The target is a YdhG-like domain-containing protein from Hahellaceae, and the chain used may be a single domain of it. Its binding site combines helical surface with an adjoining loop and the C-terminal tail.

Target sequence: MTTERIETLLNDIRSLNEEHFAIADKLRQLALAANPDVAEEVKYGGILFSIAGSPFCGIFSYAKHVSIEFSHGATLPDAECSLAGNGKYRRHLKLHTVEDIESKRVESFIALVSRLVNPLS

Starting binder, a nanobody (VHH): QVQLVESGGGLVQAGGSLRLSCGASGTFVSLLAVGWYRQASGKQRELVASITSLGITGYADSVKGRFTISRDNAKNTVYLQMNSLKPEDTAVYYCKAIIRSGSYIGHYWGQGTQVTVSS

Predicted starting complex, target first:
Amino acid sequence: MTTERIETLLNDIRSLNEEHFAIADKLRQLALAANPDVAEEVKYGGILFSIAGSPFCGIFSYAKHVSIEFSHGATLPDAECSLAGNGKYRRHLKLHTVEDIESKRVESFIALVSRLVNPLS
Amino acid sequence: QVQLVESGGGLVQAGGSLRLSCGASGTFVSLLAVGWYRQASGKQRELVASITSLGITGYADSVKGRFTISRDNAKNTVYLQMNSLKPEDTAVYYCKAIIRSGSYIGHYWGQGTQVTVSS
């Protein structure tokens, strides 16, 4: 089921790169912590997070980094210009170490994008 | 084993108050996101209040201004303060939490606690 597929993906990431696993595991915890109704699924080789069927972010492990992609990242306040991407809506952050999660304020971005799709106010 | 335990339900007159608690049992567990849901007889369960690990709250319109969700991370407990209760608040109240225990993160429901508001 979905939990089994998530665990399989994370184990595969760990077998290839311990730092990428540490990053992905922490990012997953932050995304799930954003709302009690957050759903997660393996899609496009990563983990996609949604609330009430509306995706808000995804985690993707690549050869040299882990990316977190924000579905509506272009609408986020980003005074330090930390977010990357040139598309109409999507923005992302590249993470090379677990420390990058804090230094690039990933938890704050997750909180902001999750509120855009949250049915409560 | 991780369990969620609710308490604080009961019978109260309209205009009264109740405080619900939802505590996680087990060692080395962390509550991530938590929500209070309610289910009135013959109706679907609905989310009425939520709180994130950062303390960000959300409320359904039907309870906004009357209910307050809060958390105490040291006790792994979440509270729902229900003020100005109305008969339409009568329902079974459930807490749901996303809980980390070691390397596992899962979704957990409490057993439910009855809240009955009489006129």
């Amino acid at each position: 089921m979905t939990t089994e597929r998530i665990e399989t993906l994370l184990n595969d990431i760990r077998s290839l790169n311990e730092e990428h696993f540490a990053i992905a595991d922490k990012l997953r915890q932050l995304a799930l912590a954003a709302n009690p109704d957050v759903a997660e699924e393996v899609k496009y080789g990563g983990i996609l997070f949604s609330i009430a069927g509306s995706p808000f972010c995804g985690i993707f492990s690549y050869a040299k980094h882990v990316s977190i992609e924000f579905s509506h990242g272009a609408t986020l306040p980003d005074a330090e210009c930390s977010l990357a991407g040139n598309g109409k809506y999507r923005r992302h952050l590249k993470l090379h170490t677990v420390e990058d999660i804090e230094s690039k304020r990933v938890e704050s971005f997750i909180a902001l994008v999750s509120r855009l799709v949250n049915p409560l106010s | 084993q991780v369990q969620l335990v609710e308490s604080g339900g009961g019978l109260v007159q309209a205009g009264g108050s109740l405080r619900l608690s939802c505590g996680a049992s087990g060692t080395f567990v962390s509550l991530l996101a938590v929500g209070w849901y309610r289910q009135a007889s013959g109706k679907q369960r609905e989310l009425v209040a939520s709180i994130t690990s950062l303390g960000i709250t959300g409320y359904a319109d039907s309870v906004k201004g009357r209910f307050t969700i809060s958390r105490d991370n040291a006790k792994n407990t979440v509270y729902l303060q229900m003020n100005s209760l109305k008969p339409e608040d009568t329902a079974v109240y459930y807490c749901k939490a996303i809980i980390r225990s070691g390397s596992y993160i899962g979704h957990y429901w409490g057993q439910g606690t009855q809240v009955t508001v009489s006129s």

Nothing here is measured: all structures and effects on binding are computed. Numbering is sequential along each chain rather than by an antibody scheme.

At the start, CDR1 and CDR3 meet the target helix bearing D25, Q29, L32 and A33 and the loop bearing P36 and D37. Framework residues reach target D37, L120 and S121. Each step makes a script-chosen mutation in the running best.

Should the binder carry I to V at position 98, its predicted affinity rises. This CDR3 residue rests against target L32 and P36 both before and after, so the contacts do not explain the gain, though the smaller valine may fit this nonpolar patch more easily. V98 is carried forward.

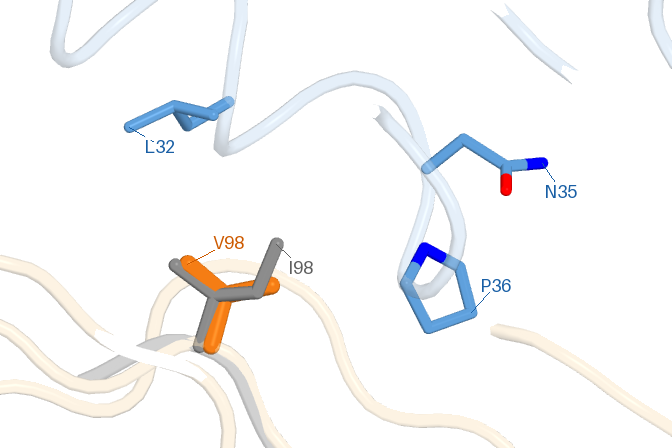
I to V at position 98, with the old side chain gray, the new one orange, and target L32, N35 and P36 blue. Dashes in these pictures mark polar contacts in a single prediction; a bond that most other predictions lack is treated as absent in the text.

For K to V at position 96, the model expects binding to fall. The CDR3 lysine forms a salt bridge with target D37 and a hydrogen bond to the backbone of target P36, whereas valine only leans on the proline. Binder L47 and H107 gain contacts with P36, apparently too little to replace the charged group. K96 stays.

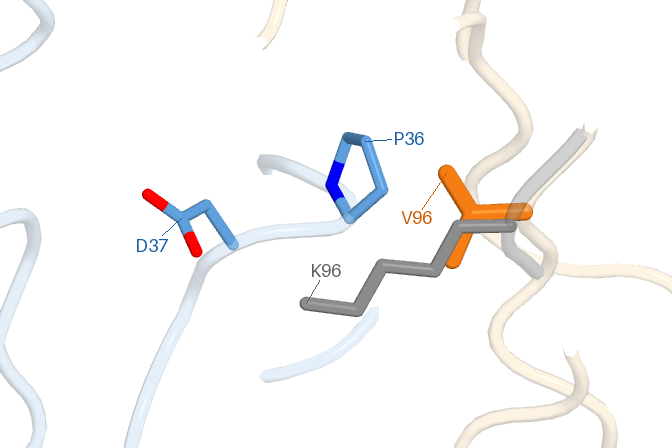
K to V at position 96, beside target P36 and D37.

The binder with G to S at position 58 is predicted to match the running best. In CDR2, glycine grazes target L120 and S121, while serine settles against L120. This added contact with the tail brings no evident benefit, and the mutation is dropped.

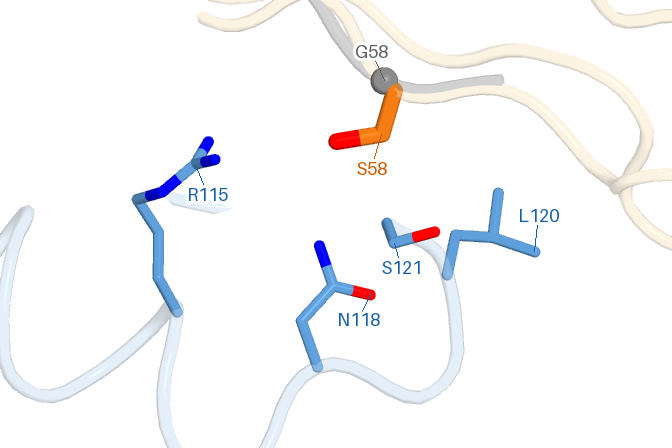
G to S at position 58, with target R115, N118, L120 and S121.

The next step is Y to R at position 59, and computed affinity is maintained. A main-chain hydrogen bond between this CDR2 residue and target S121 gives way to a faint contact with target L120, suggesting that the bond contributes little. Y59 is retained.

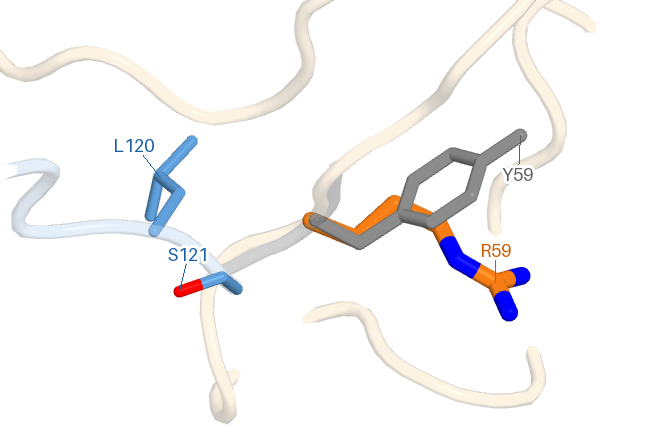
Y to R at position 59, near target L120 and S121.

Modelled in complex with the target, the variant with T to P at position 57 seems a weaker binder. The CDR2 threonine brushes target S121, but proline holds no consistent contact, and binder V98 parts from target L32. Proline's constrained backbone may shift how the binder sits. T57 stays.

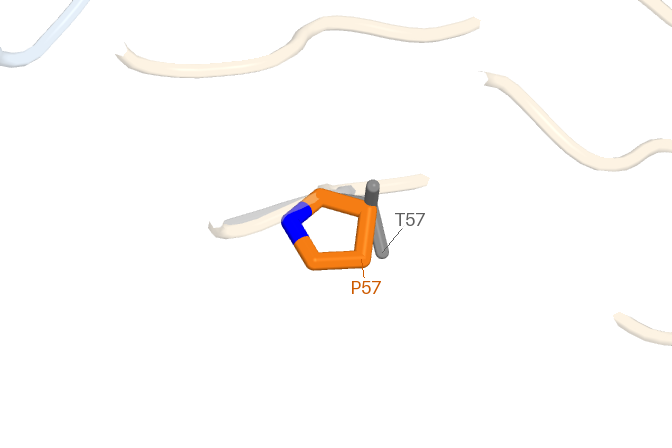
T to P at position 57, with no target residue close enough to draw.

Should the binder carry R to S at position 100, its predicted affinity falls sharply. The CDR3 arginine makes a salt bridge with target D25 and a hydrogen bond to target Q29. With serine, the model cannot place the binder reliably, plausibly because a short, neutral side chain cannot supply this anchor. R100 is kept.

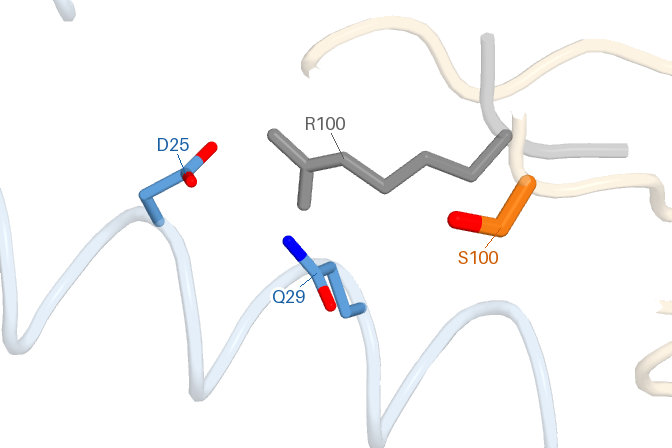
R to S at position 100, with target D25 and Q29.

For L to P at position 32, the model expects binding to fall steeply. This CDR1 leucine lies against target Q29 and A33, and the proline variant has no dependable binding geometry. Lost packing, a distorted loop or both could be responsible. The leucine remains.

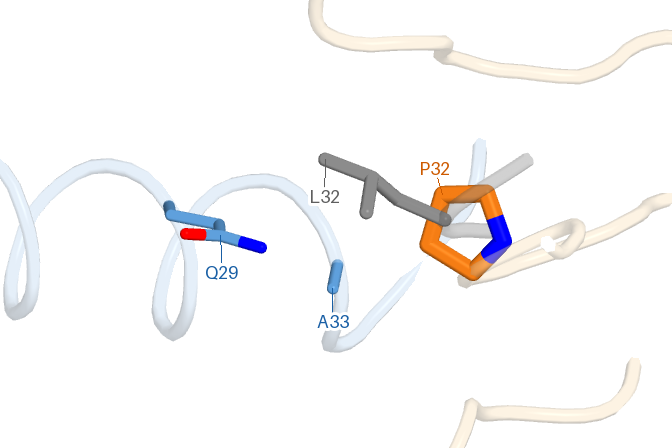
L to P at binder position 32, beside target Q29 and A33.

The binder with S to N at position 53 is predicted to outbind the running best. Either side chain at this CDR2 position only skims target A33 and E107, leaving the gain unexplained by contacts. N53 joins V98 in the running best.

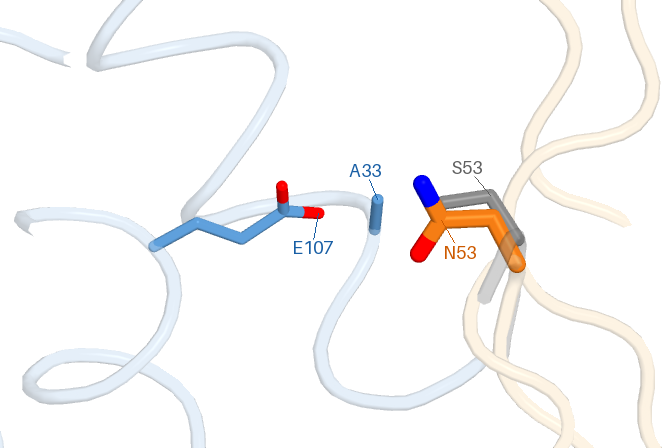
S to N at position 53, near target A33 and E107.

On this new background comes G to S at position 58 again, and computed affinity is maintained. Where glycine scarcely reaches the tail, serine now meets target L120 and hydrogen-bonds to target N118. A peripheral bond may gain little over the bonds to water it replaces. G58 stays.

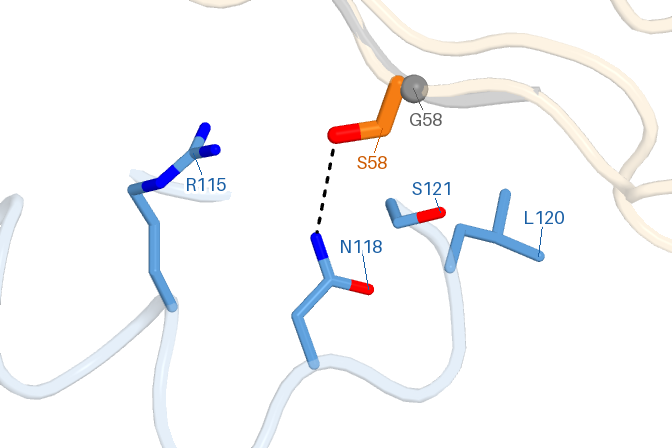
G to S at position 58, shown with target R115, N118, L120 and S121.

In the modelled complex, the variant with G to A at position 35 appears a much weaker binder. The added methyl group in CDR1 turns a marginal contact with target P36 into direct packing. Binder N53 gains contact with target A33, but binder Y37 no longer rests on target D37. Even a small side chain here may disturb the seating of the target loop, and glycine is kept.

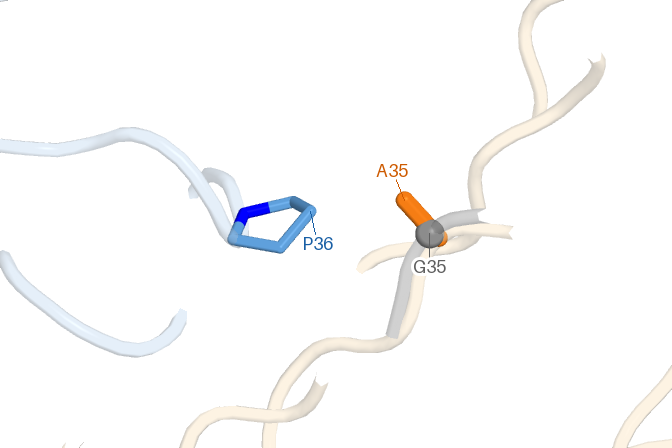
G to A at binder position 35, beside target P36.

Should the binder carry T to S at position 52, its predicted affinity rises. Both residues sit against target A34, but with serine the neighbouring binder N53 closes on target A33 and forms a backbone-to-backbone hydrogen bond with it. Removing threonine's methyl group may let CDR2 approach the end of the helix. S52 is carried forward with N53 and V98.

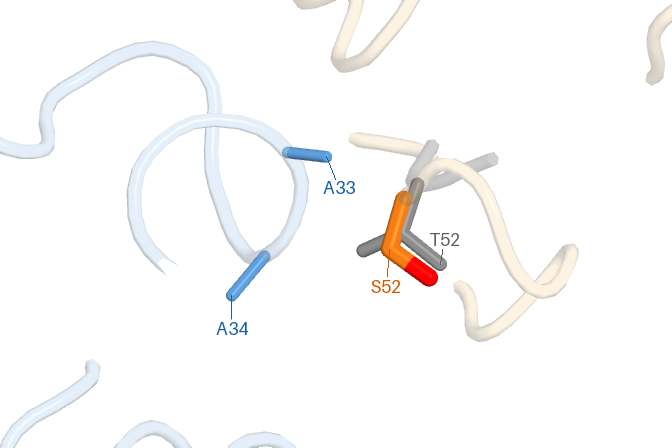
T to S at position 52, with target A33 and A34.

For N to R at position 53, the model expects binding to hold. Arginine preserves the backbone bond and packing with target A33 and adds a salt bridge to target E107. Meanwhile, binder H107 loses the hydrogen bond it makes to the target P36 backbone in the running best. The changes may cancel, and N53 stays.

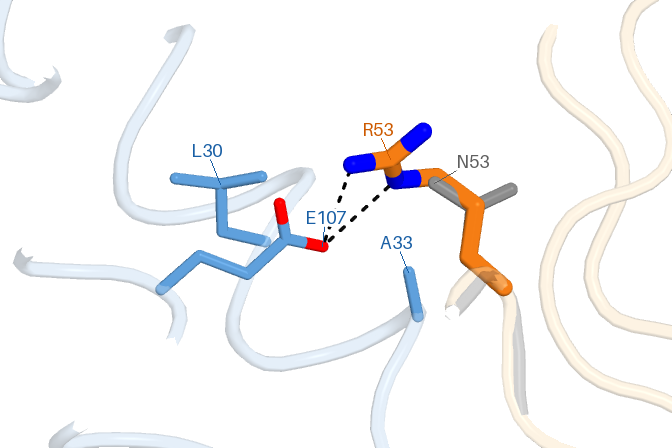
N to R at position 53, with target L30, A33 and E107.

The binder with I to N at position 105 is predicted to underperform the running best by a wide margin. The CDR3 isoleucine covers target R28, Q29 and L32, whereas asparagine leaves the binder's placement uncertain. A polar amide probably suits the leucine and the aliphatic stems of its neighbours poorly. I105 is retained.

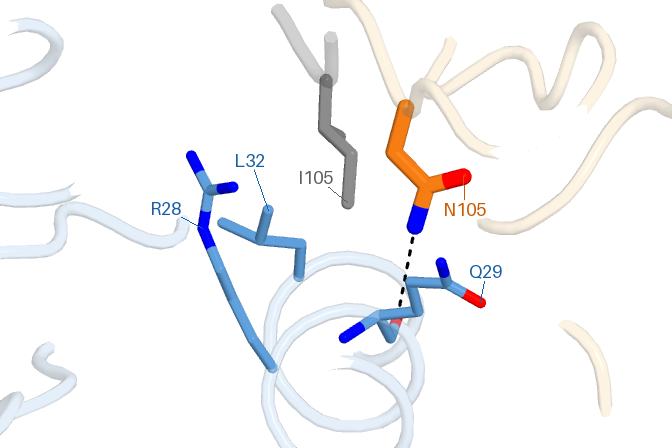
I to N at position 105, beside target R28, Q29 and L32.

Next is V to M at position 98, and computed affinity worsens greatly. Methionine keeps valine's contact with target L32 but loses target P36, and binder H107 loses its bond to that proline's backbone. Since valine also outranks isoleucine, the space seems to favor a compact side chain. V98 stays.

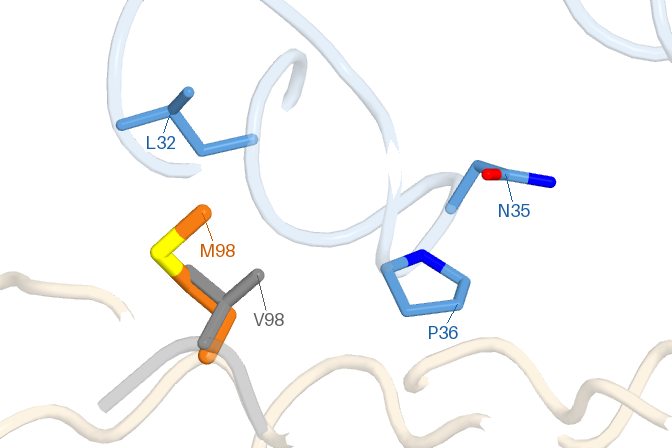
V to M at position 98, with target L32, N35 and P36.

As modelled, the variant with V to L at position 34 seems a far weaker binder. Neither residue has more than a glancing contact with target P36. Elsewhere, binder L47 gains contact with P36, but the bonds from binder N53 and H107 to the backbones of target A33 and P36 disappear, and binder I105 leaves target Q29. The larger residue may displace CDR1 and its neighbours. V34 is kept.

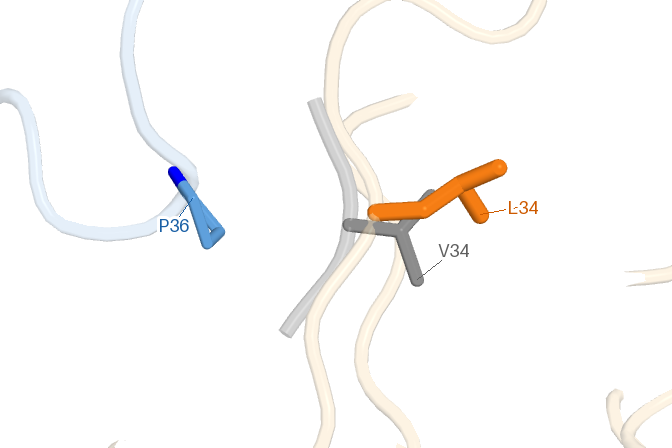
V to L at binder position 34, near target P36.

Should the binder carry G to R at position 35, its predicted affinity drops steeply. Glycine hardly meets target P36, while arginine lies along target N35 and P36, pairs with D37 and hydrogen-bonds to the N118 backbone. Binder T57, K96 and V98 also gain contacts. However, binder L32 loses target Q29 and A33, and binder A33 also parts from target A33. As with alanine, added bulk seems to reseat the binder at a cost that new contacts do not repay. G35 stays.

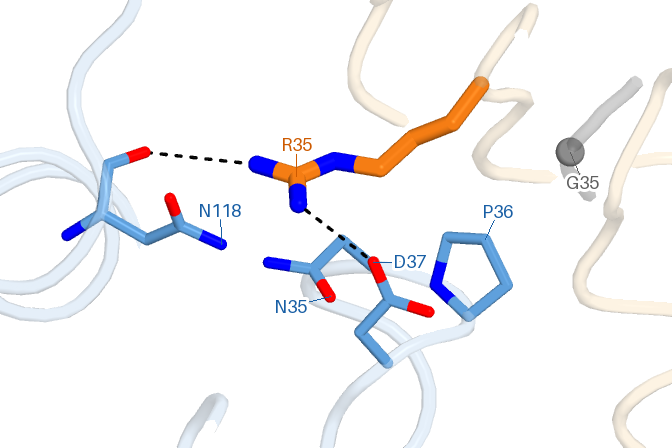
G to R at binder position 35, with target N35, P36, D37 and N118.

For H to N at position 107, the model expects binding to hold. The CDR3 histidine hydrogen-bonds to the backbones of target P36 and V38, while asparagine only brushes P36. These bonds appear dispensable, so their loss alone is unlikely to explain the declines in other variants. H107 remains.

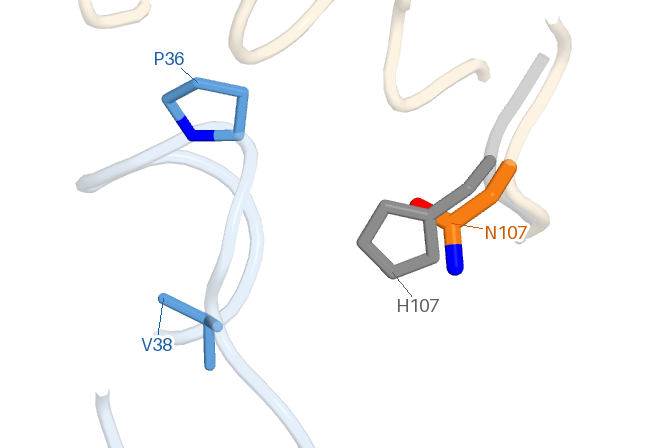
H to N at binder position 107, near target P36 and V38.

The binder with A to G at position 33 is predicted to fall far short of the running best. This CDR1 alanine nestles against target A33, N35 and P36. Glycine exchanges that packing for a main-chain hydrogen bond with target L32, and binder K96 gains packing against target P36. Losing the methyl group may leave a gap or loosen the loop. The alanine is kept.

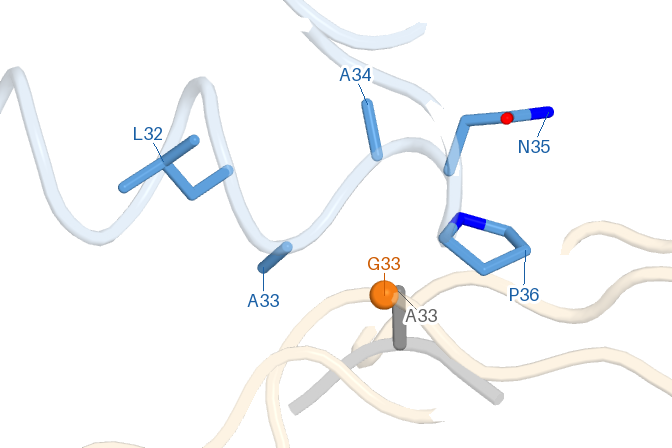
A to G at binder position 33, with target L32, A33, A34, N35 and P36.

With K to Y at position 96, computed affinity worsens. Tyrosine rests on target P36 but gives up lysine's backbone hydrogen bond there and its salt bridge to target D37. Binder Y37 also loses packing with D37, and binder H107 its bond to P36. Together with the valine result, this suggests that packing cannot substitute for the charged amine. K96 stays.

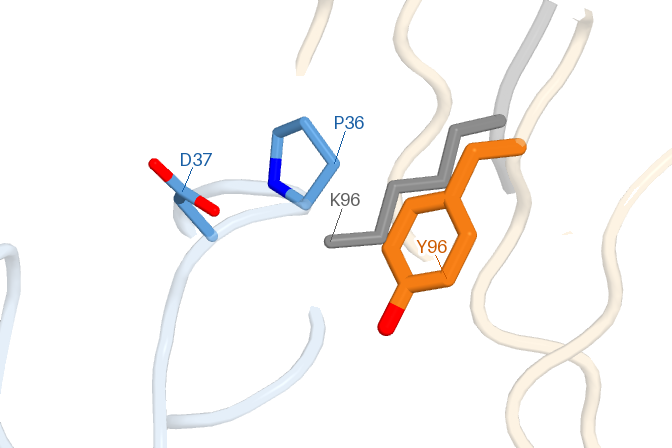
K to Y at position 96, beside target P36 and D37.

The best design overall combines T to S at position 52, S to N at position 53 and I to V at position 98. It is predicted to bind far better than the starting nanobody, and its interface is modelled with confidence.

Final sequence: QVQLVESGGGLVQAGGSLRLSCGASGTFVSLLAVGWYRQASGKQRELVASISNLGITGYADSVKGRFTISRDNAKNTVYLQMNSLKPEDTAVYYCKAVIRSGSYIGHYWGQGTQVTVSS

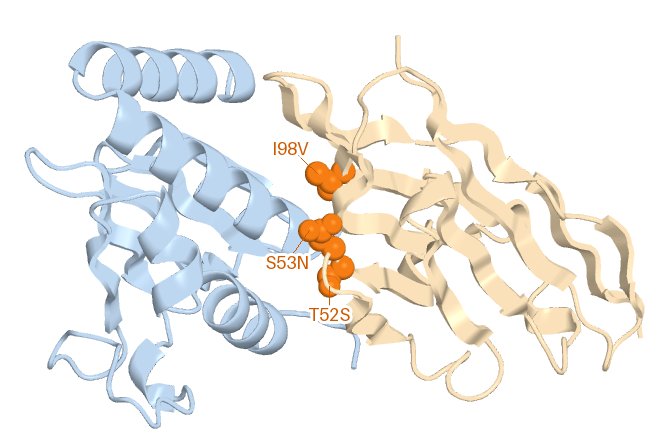
The whole final complex, with the target pale blue, the binder pale orange and the side chains that differ from the start as orange spheres.

The predictions favor a binder that fits closely around the target's helix end and loop, from L32 to D37. At the centre they favor small residues of closely matched size: alanine at binder position 33, glycine at 35 and valine at 98, with valine at 34 in apparent support. Nonpolar binder L32 and I105 cover the helix, while the long, positive K96 and R100 pair with target D37 and D25. In CDR2, serine at 52 and asparagine at 53 are favored, with a backbone bond from 53 to target A33, and arginine serves about as well at 53. Binder Y37, L47, S50, L54, I56 and K64 also contact the target, but no step tests them.

The predictions disfavor added bulk at binder positions 34, 35 and 98, glycine at 33, proline at 32 or 57, a polar amide at 105, and loss of the charge at 96 or 100. The mutations tried at 58, 59 and 107 make little difference. Against this target, preserving the central fit and its flanking salt bridges is expected to matter more than adding contacts at the rim.